Side-chain edits in a minibinder against a cyanobacterial MpsC domain protein

The target is the Na+-translocating membrane potential-generating system MpsC domain-containing protein from Cyanobacteriota.

Target sequence: MTKAANFTLKELEQKILQCIQKLYVDLLGHQPQQVSCQLVDKTLTVLIEDSITQPEQILVNSGKQDLVKQVRSNIHVAVESRLRANIEEIVGVAVTDLFADSTLDTRRTSIVAILATAPHTVESN

Starting minibinder sequence: NDGLSPGERGAKERVRQTLMRIYRGIIKALKKALREFKQELREAPKADGKRRRQLRHHIRFVSNDIRRIERKLRELQN

The two are predicted to dock like this:
Amino acid sequence: MTKAANFTLKELEQKILQCIQKLYVDLLGHQPQQVSCQLVDKTLTVLIEDSITQPEQILVNSGKQDLVKQVRSNIHVAVESRLRANIEEIVGVAVTDLFADSTLDTRRTSIVAILATAPHTVESN
Amino acid sequence: NDGLSPGERGAKERVRQTLMRIYRGIIKALKKALREFKQELREAPKADGKRRRQLRHHIRFVSNDIRRIERKLRELQN
Repeated sequence: MTKAANFTLKELEQKILQCIQKLYVDLLGHQPQQVSCQLVDKTLTVLIEDSITQPEQILVNSGKQDLVKQVRSNIHVAVESRLRANIEEIVGVAVTDLFADSTLDTRRTSIVAILATAPHTVESN
Repeated sequence: NDGLSPGERGAKERVRQTLMRIYRGIIKALKKALREFKQELREAPKADGKRRRQLRHHIRFVSNDIRRIERKLRELQN
């Protein structure tokens, strides 16, 4: 858990954004349309557009809500466990809480991570 | 190559086991969906060609996705 000290806040956000995109491809074979994140003090907020996979969309469109919930729940667990570790490596501080939820109708996922402390960053010039 | 400390090896093994459990859960849900799509196709009126084509497409896509995830699971099992 080290070494965010050489990065601006915007650079940390970009690294986290890229990490999430890679994670979706590596774990799920799915490329989100857009990932945005904002780190304010010790709170990281992430929004993932087009985060719902094609099989999940088929299940949603077919009215199989219990099954899509089961698939999505497993995806959340997989993403969150890997994301927690990656955020900690990028920002250099521990993640104390991580929340995620998805809106299947609009194919969005939000993630909120609470850090133990605000990351140590360099200022933008 | 494996320069990991005992704690790091334990953490890596826990991540592997978690991913395997997760993939098994996804496979289980998709297989149930596949069975339901196949039953719906058996029940769909033959005159409803659009619905039958959609169900066949869903069956093919979900079957292919199950096989893809099964490959990922096998890779974790070594």

All structures described here are computed, and every effect on binding is an estimate drawn from them that no experiment has tested.

The first trial makes the edit A29K in helix 1 of the binder, where alanine only grazes the target's L67, Q70 and V71. The edit is predicted to impair binding, and the starting design stays the best so far. The variant cannot be placed on the target with confidence, which suggests that a long, charged side chain fits poorly against this partly nonpolar surface.

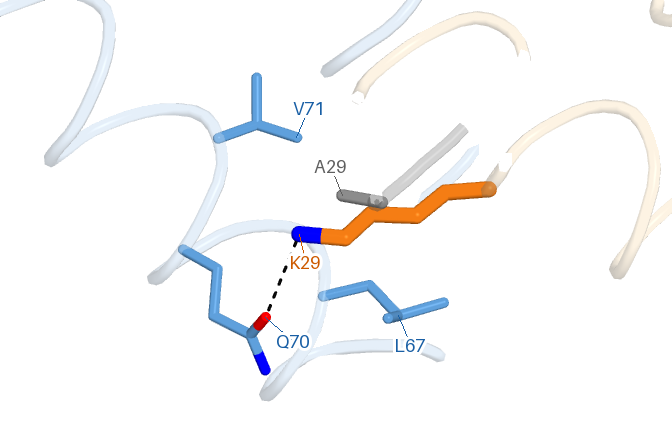
Binder edit A29K beside target L67, Q70 and V71, with the old side chain in gray, the new one in orange and target residues in blue. Only one of the repeated predictions is pictured each time, with dashes for its possible hydrogen bonds; the text follows the consensus of the predictions, so the two can differ.

The second trial is F37T+R68N. In the binder, F37 of helix 1 rests against target I58, L59, S62 and K64, while R68 of helix 2 hydrogen-bonds to the backbone of target L28. The pair comes out behind in the prediction and is set aside. No reliable bound arrangement emerges. Losing the aromatic ring is a plausible cause, but the effects of the two edits cannot be separated.

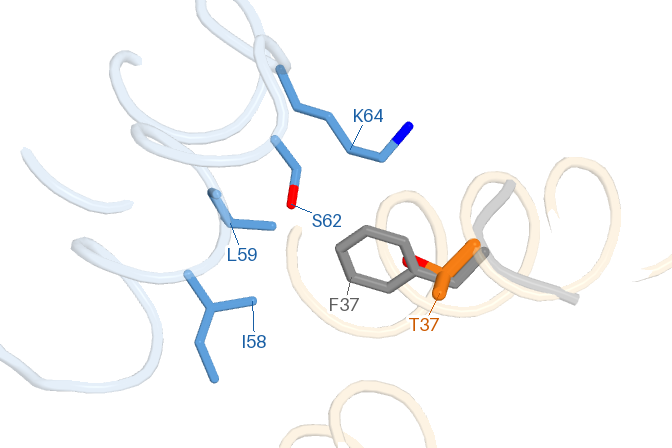
F37T beside target I58, L59, S62 and K64, with the variant laid onto the earlier design's pose.

F61V+R68F alters two residues of helix 2: F61, which lies against target Q54, P55 and I58, and R68, with its hydrogen bond to target L28. Computed binding goes up sharply, and this becomes the best design so far. V61 reaches the same residues with less bulk, and F68 lies against target L28 and G29. Relief of crowding at 61, nonpolar packing at 68 or both could account for the gain.

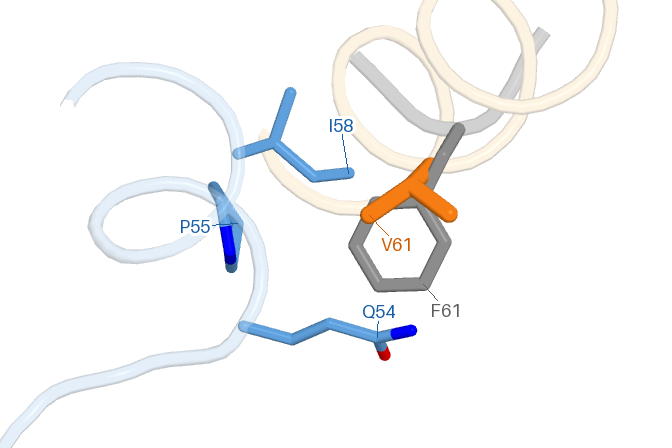
F61V on the binder, shown with target Q54, P55 and I58.

A29K+E36K is applied to this new design. Binder A29 sits at the fringe of target L67, Q70 and V71, and binder E36 forms a salt bridge with target K64. The combination is predicted to be highly damaging and is dropped. Its position on the target is uncertain. A29K was already unfavorable alone, and reversing the charge at 36 probably adds repulsion from the target's lysine.

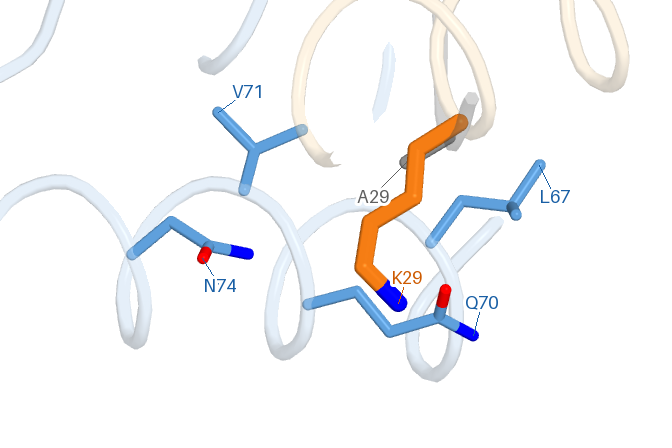
A29K near target L67, Q70, V71 and N74, with the variant superimposed on the earlier design's pose.

D65Y replaces a helix 2 aspartate that touches target P55. It is predicted to improve binding and is carried forward. The tyrosine keeps the proline contact, packs against target L28 and hydrogen-bonds to that residue's backbone. Elsewhere, binder L19 gains contact with target L27. Tyrosine appears to suit this spot because its ring covers nonpolar side chains while its hydroxyl can reach the main chain.

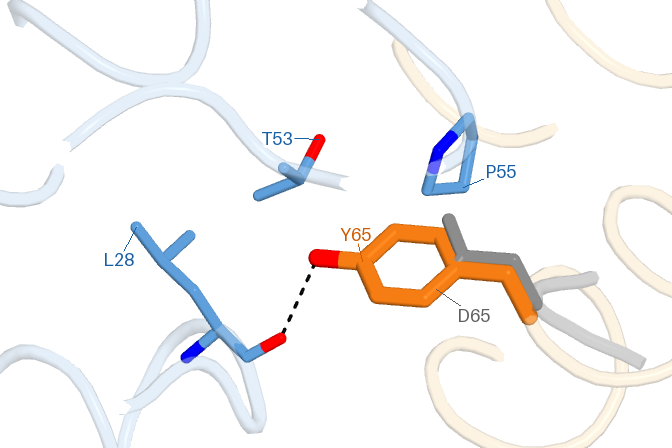
D65Y on the binder, shown with target L28, T53 and P55.

V61T puts a hydroxyl in place of one methyl group of the binder's valine, which now contacts target Q54 and I58. Computed binding is essentially unchanged, so valine stays. Threonine meets the same residues, and its similar branched shape seems sufficient at this partly polar site.

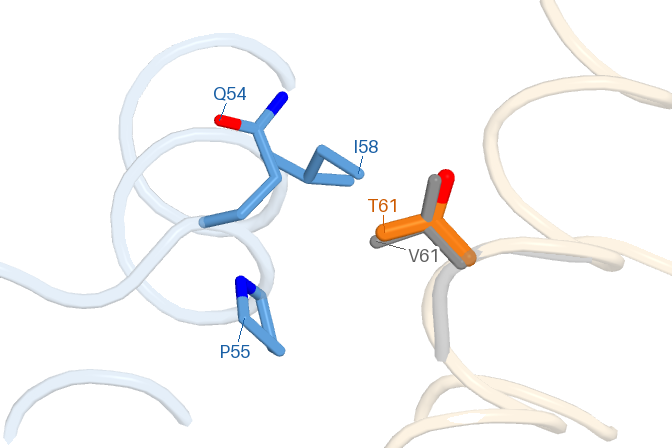
V61T next to Q54, P55 and I58 of the target.

Y65V exchanges the binder tyrosine that spans target L28 and P55 for a short, nonpolar residue. The variant comes out far behind the best design so far in the prediction. Valine touches only P55, losing both the packing and the hydrogen bond at L28. Nonpolar character without reach is apparently not enough here.

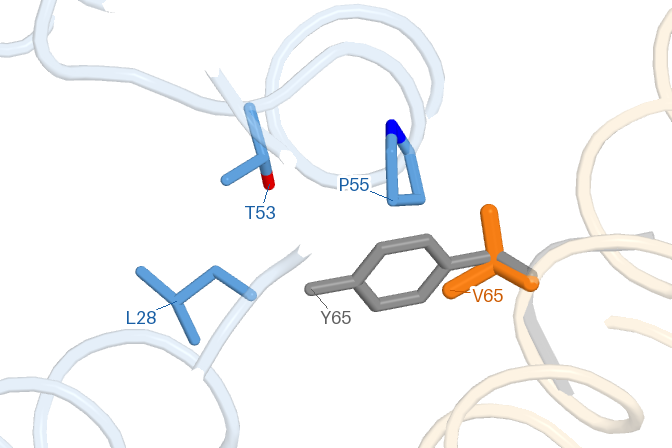
Y65V next to L28, T53 and P55 of the target.

E40R reverses the charge of a helix 1 glutamate that forms a salt bridge with target K64. Computed binding goes down steeply, and the glutamate is retained. The arginine brings its positive charge close to that lysine, so the likely cause is an attraction turned into a repulsion.

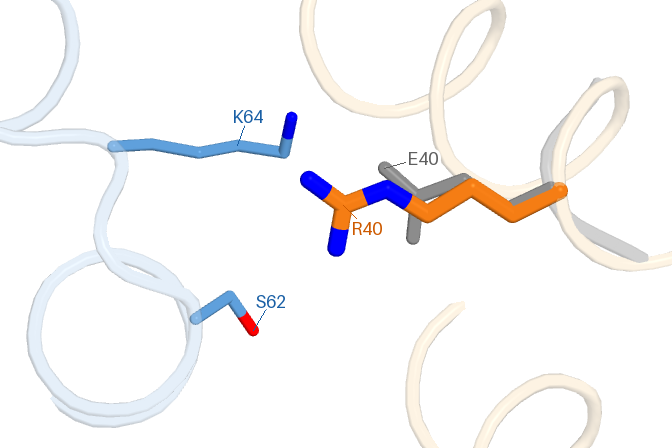
Binder edit E40R with target S62 and K64.

I26W enlarges a helix 1 residue that leans on target N74. The edit is predicted to impair binding severely and is not kept. The tryptophan contacts target L28, V71 and I75 instead of N74. Although these are nonpolar partners, the bulky ring may keep the binder helix from seating properly, so a wider reach need not mean a better fit.

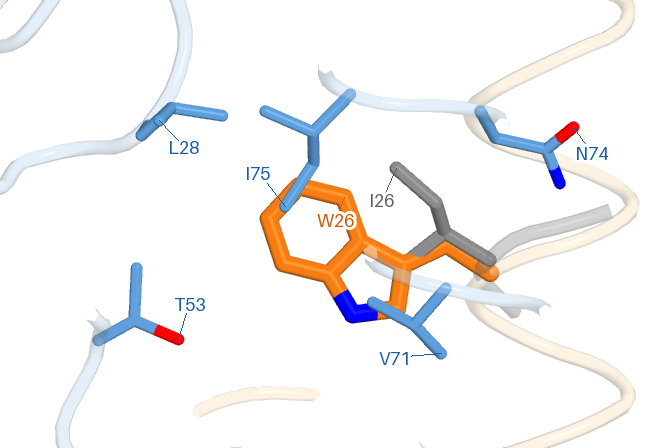
I26W among target L28, T53, V71, N74 and I75.

Y65T returns to the binder tyrosine that covers target P55 and L28 and bonds to the latter's backbone. This substitution is predicted to be very damaging, and tyrosine remains. Like valine, threonine retains only the P55 contact. It has a hydroxyl, but presumably on too short a side chain to stand in for that of tyrosine.

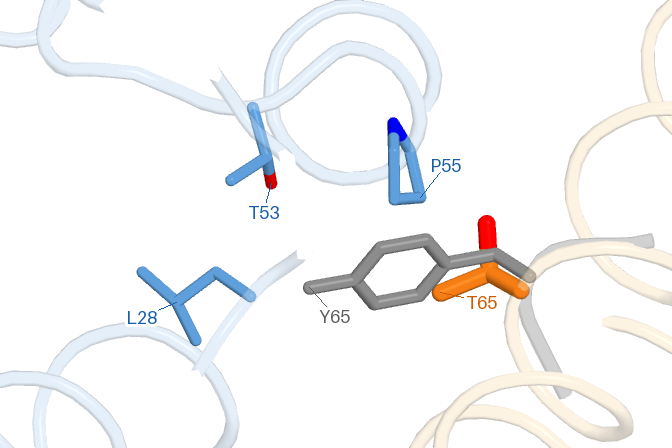
Binder edit Y65T with target L28, T53 and P55.

A33K+V61E changes both binder helices. A33 makes glancing contact with target L59 and L67, and V61 sits against target Q54 and I58. In the prediction the pair falls far behind, and neither edit is adopted. There is no trustworthy pose to inspect. Either edit could bring a charge against nonpolar target side chains, but their shares of the loss are unknown.

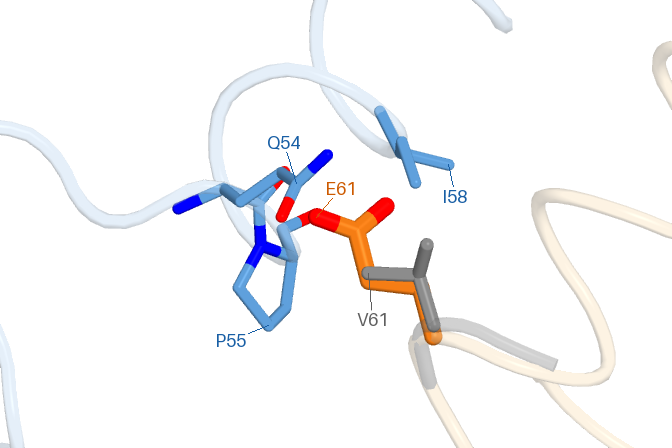
V61E near target Q54, P55 and I58, with the variant overlaid on the earlier design's pose.

F37E substitutes an acid for the binder ring that lies across target I58, L59, S62 and K64. Computed binding goes down by a wide margin, so phenylalanine is kept. The glutamate touches K64 and forms a salt bridge with it, but gives up the rest of the patch. An added charge pair seems a poor substitute for covering the target's isoleucine and leucine.

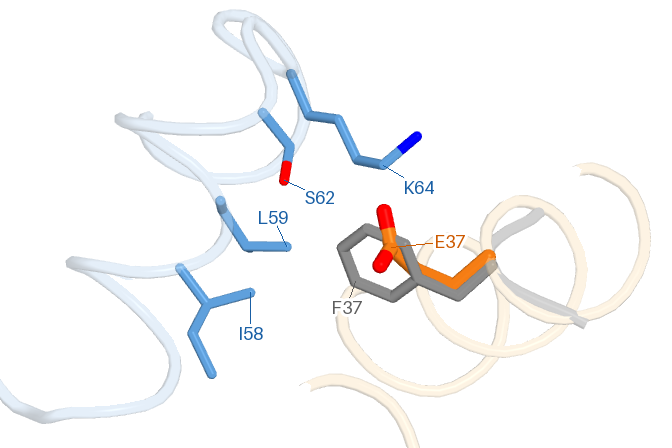
F37E facing target I58, L59, S62 and K64.

I26H+F37Q makes two helix 1 residues more polar: I26, which contacts target N74, and F37, on the patch around target I58 and L59. Together the edits are predicted to impair binding greatly, and both are discarded. H26 shifts to target V71 and I75, Q37 scarcely reaches target I58, and binder L19 loses target L27. The result agrees with the single edits at 26 and 37, though it cannot be assigned to either position.

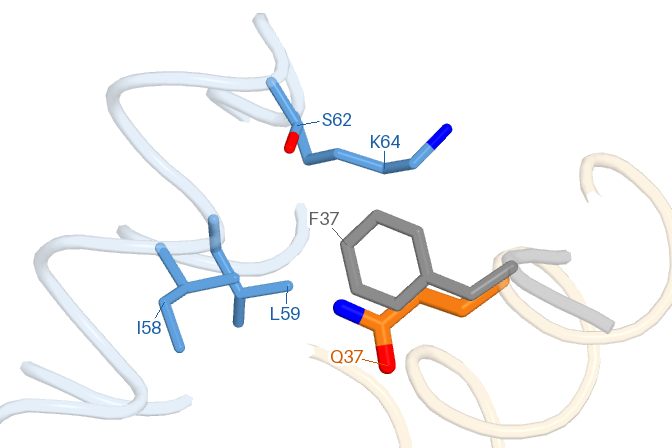
F37Q facing target I58, L59, S62 and K64.

F68Y adds a hydroxyl to the helix 2 ring that rests on target L28 and G29. The edit is predicted to be tolerated, with no clear gain, and F68 stays. Tyrosine preserves the packing and adds a hydrogen bond to the backbone of target G29. That bond may do little more than replace bonds to water, leaving the ring as the useful part.

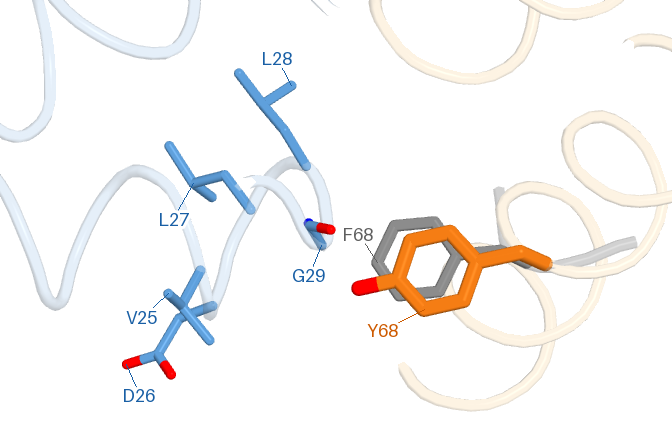
F68Y alongside target V25, D26, L27, L28 and G29.

L19Q places a polar amide where a helix 1 leucine meets target L27 and A78. The variant comes out about level in the prediction, which leaves the best design so far as it is. Glutamine only brushes target L27, A78 and R82. The looser contact carries no evident cost, so the leucine's packing probably contributes little.

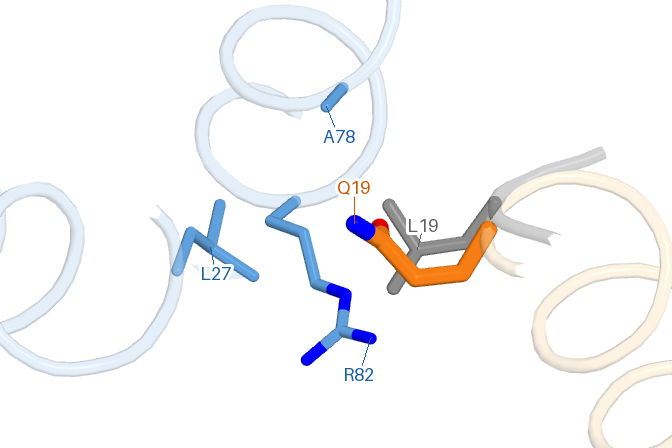
L19Q alongside target L27, A78 and R82.

H58A removes the ring of a helix 2 histidine that touches the target's I58. Computed binding hardly moves, and the histidine is left in place. Alanine makes only faint contact with that isoleucine. Binder F37 and V61 also lie against it, which may be why the histidine is dispensable.

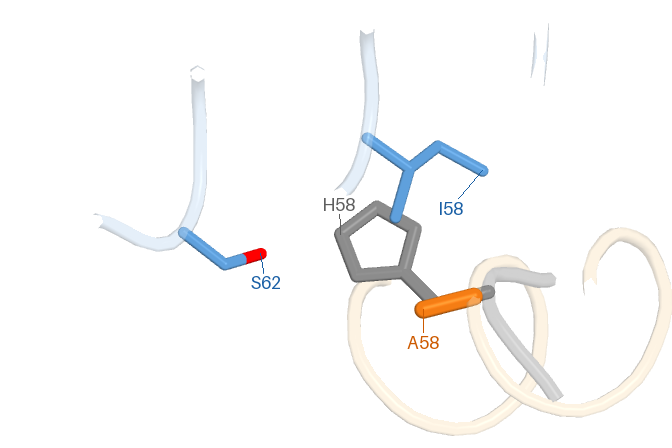
Binder edit H58A with the target's I58 and S62.

I22A shortens a helix 1 side chain that sits against target N74, V77 and A78. The edit is predicted to be advantageous and is adopted. Alanine keeps those partners, while binder V15 and T18 gain contact with target S81 and binder I26 with target I75. The smaller residue probably lets helix 1 settle closer to the target, bringing neighboring turns into contact.

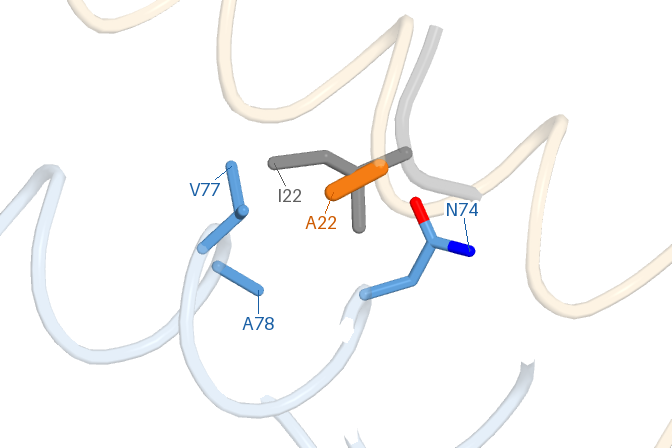
I22A against target N74, V77 and A78.

The best design overall carries I22A+F61V+D65Y+R68F. It comes out far ahead of the starting design in the prediction, and its interface is modeled with confidence.

Final sequence: NDGLSPGERGAKERVRQTLMRAYRGIIKALKKALREFKQELREAPKADGKRRRQLRHHIRVVSNYIRFIERKLRELQN

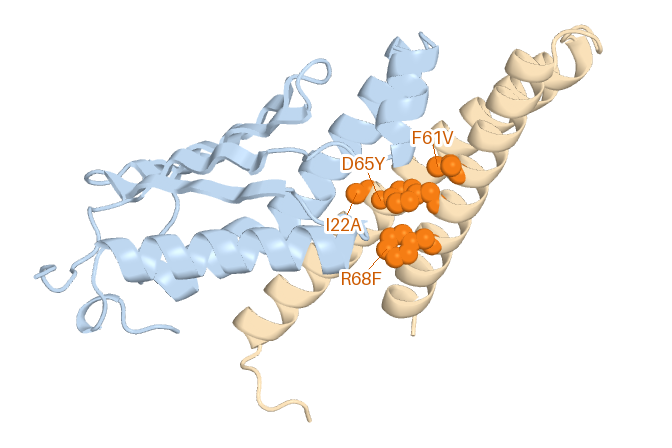
The whole final complex, with the target in pale blue, the binder in pale orange and the side chains that differ from the start as orange spheres.

Against this target, the predictions favor a binder that covers nonpolar patches with aromatic rings. On helix 1, phenylalanine at 37 spans target I58, L59, S62 and K64, and every variant with a polar replacement there fares worse. On helix 2, tyrosine at 65 reaches from target P55 to the side chain and backbone of target L28, which aspartate, valine and threonine do not. Either phenylalanine or tyrosine serves at 68, against target L28 and G29, and either valine or threonine at 61, although the gain from these two positions is seen only jointly. Target K64 is best met with negative charge, clearly at binder position 40 and probably at 36.

Where helix 1 runs along the target from L67 to S81, the predictions favor modest size: alanine at 22, isoleucine over tryptophan at 26, and alanine over lysine at 29. Alanine is also the safer choice at 33, although lysine there is tested only together with a glutamate at 61. Binder positions 19 and 58 appear permissive. The changes to avoid are added bulk or charge on the close-fitting face of helix 1, positive charge near target K64, and loss of the ring at 37 or 65, even where the replacement offers a new salt bridge.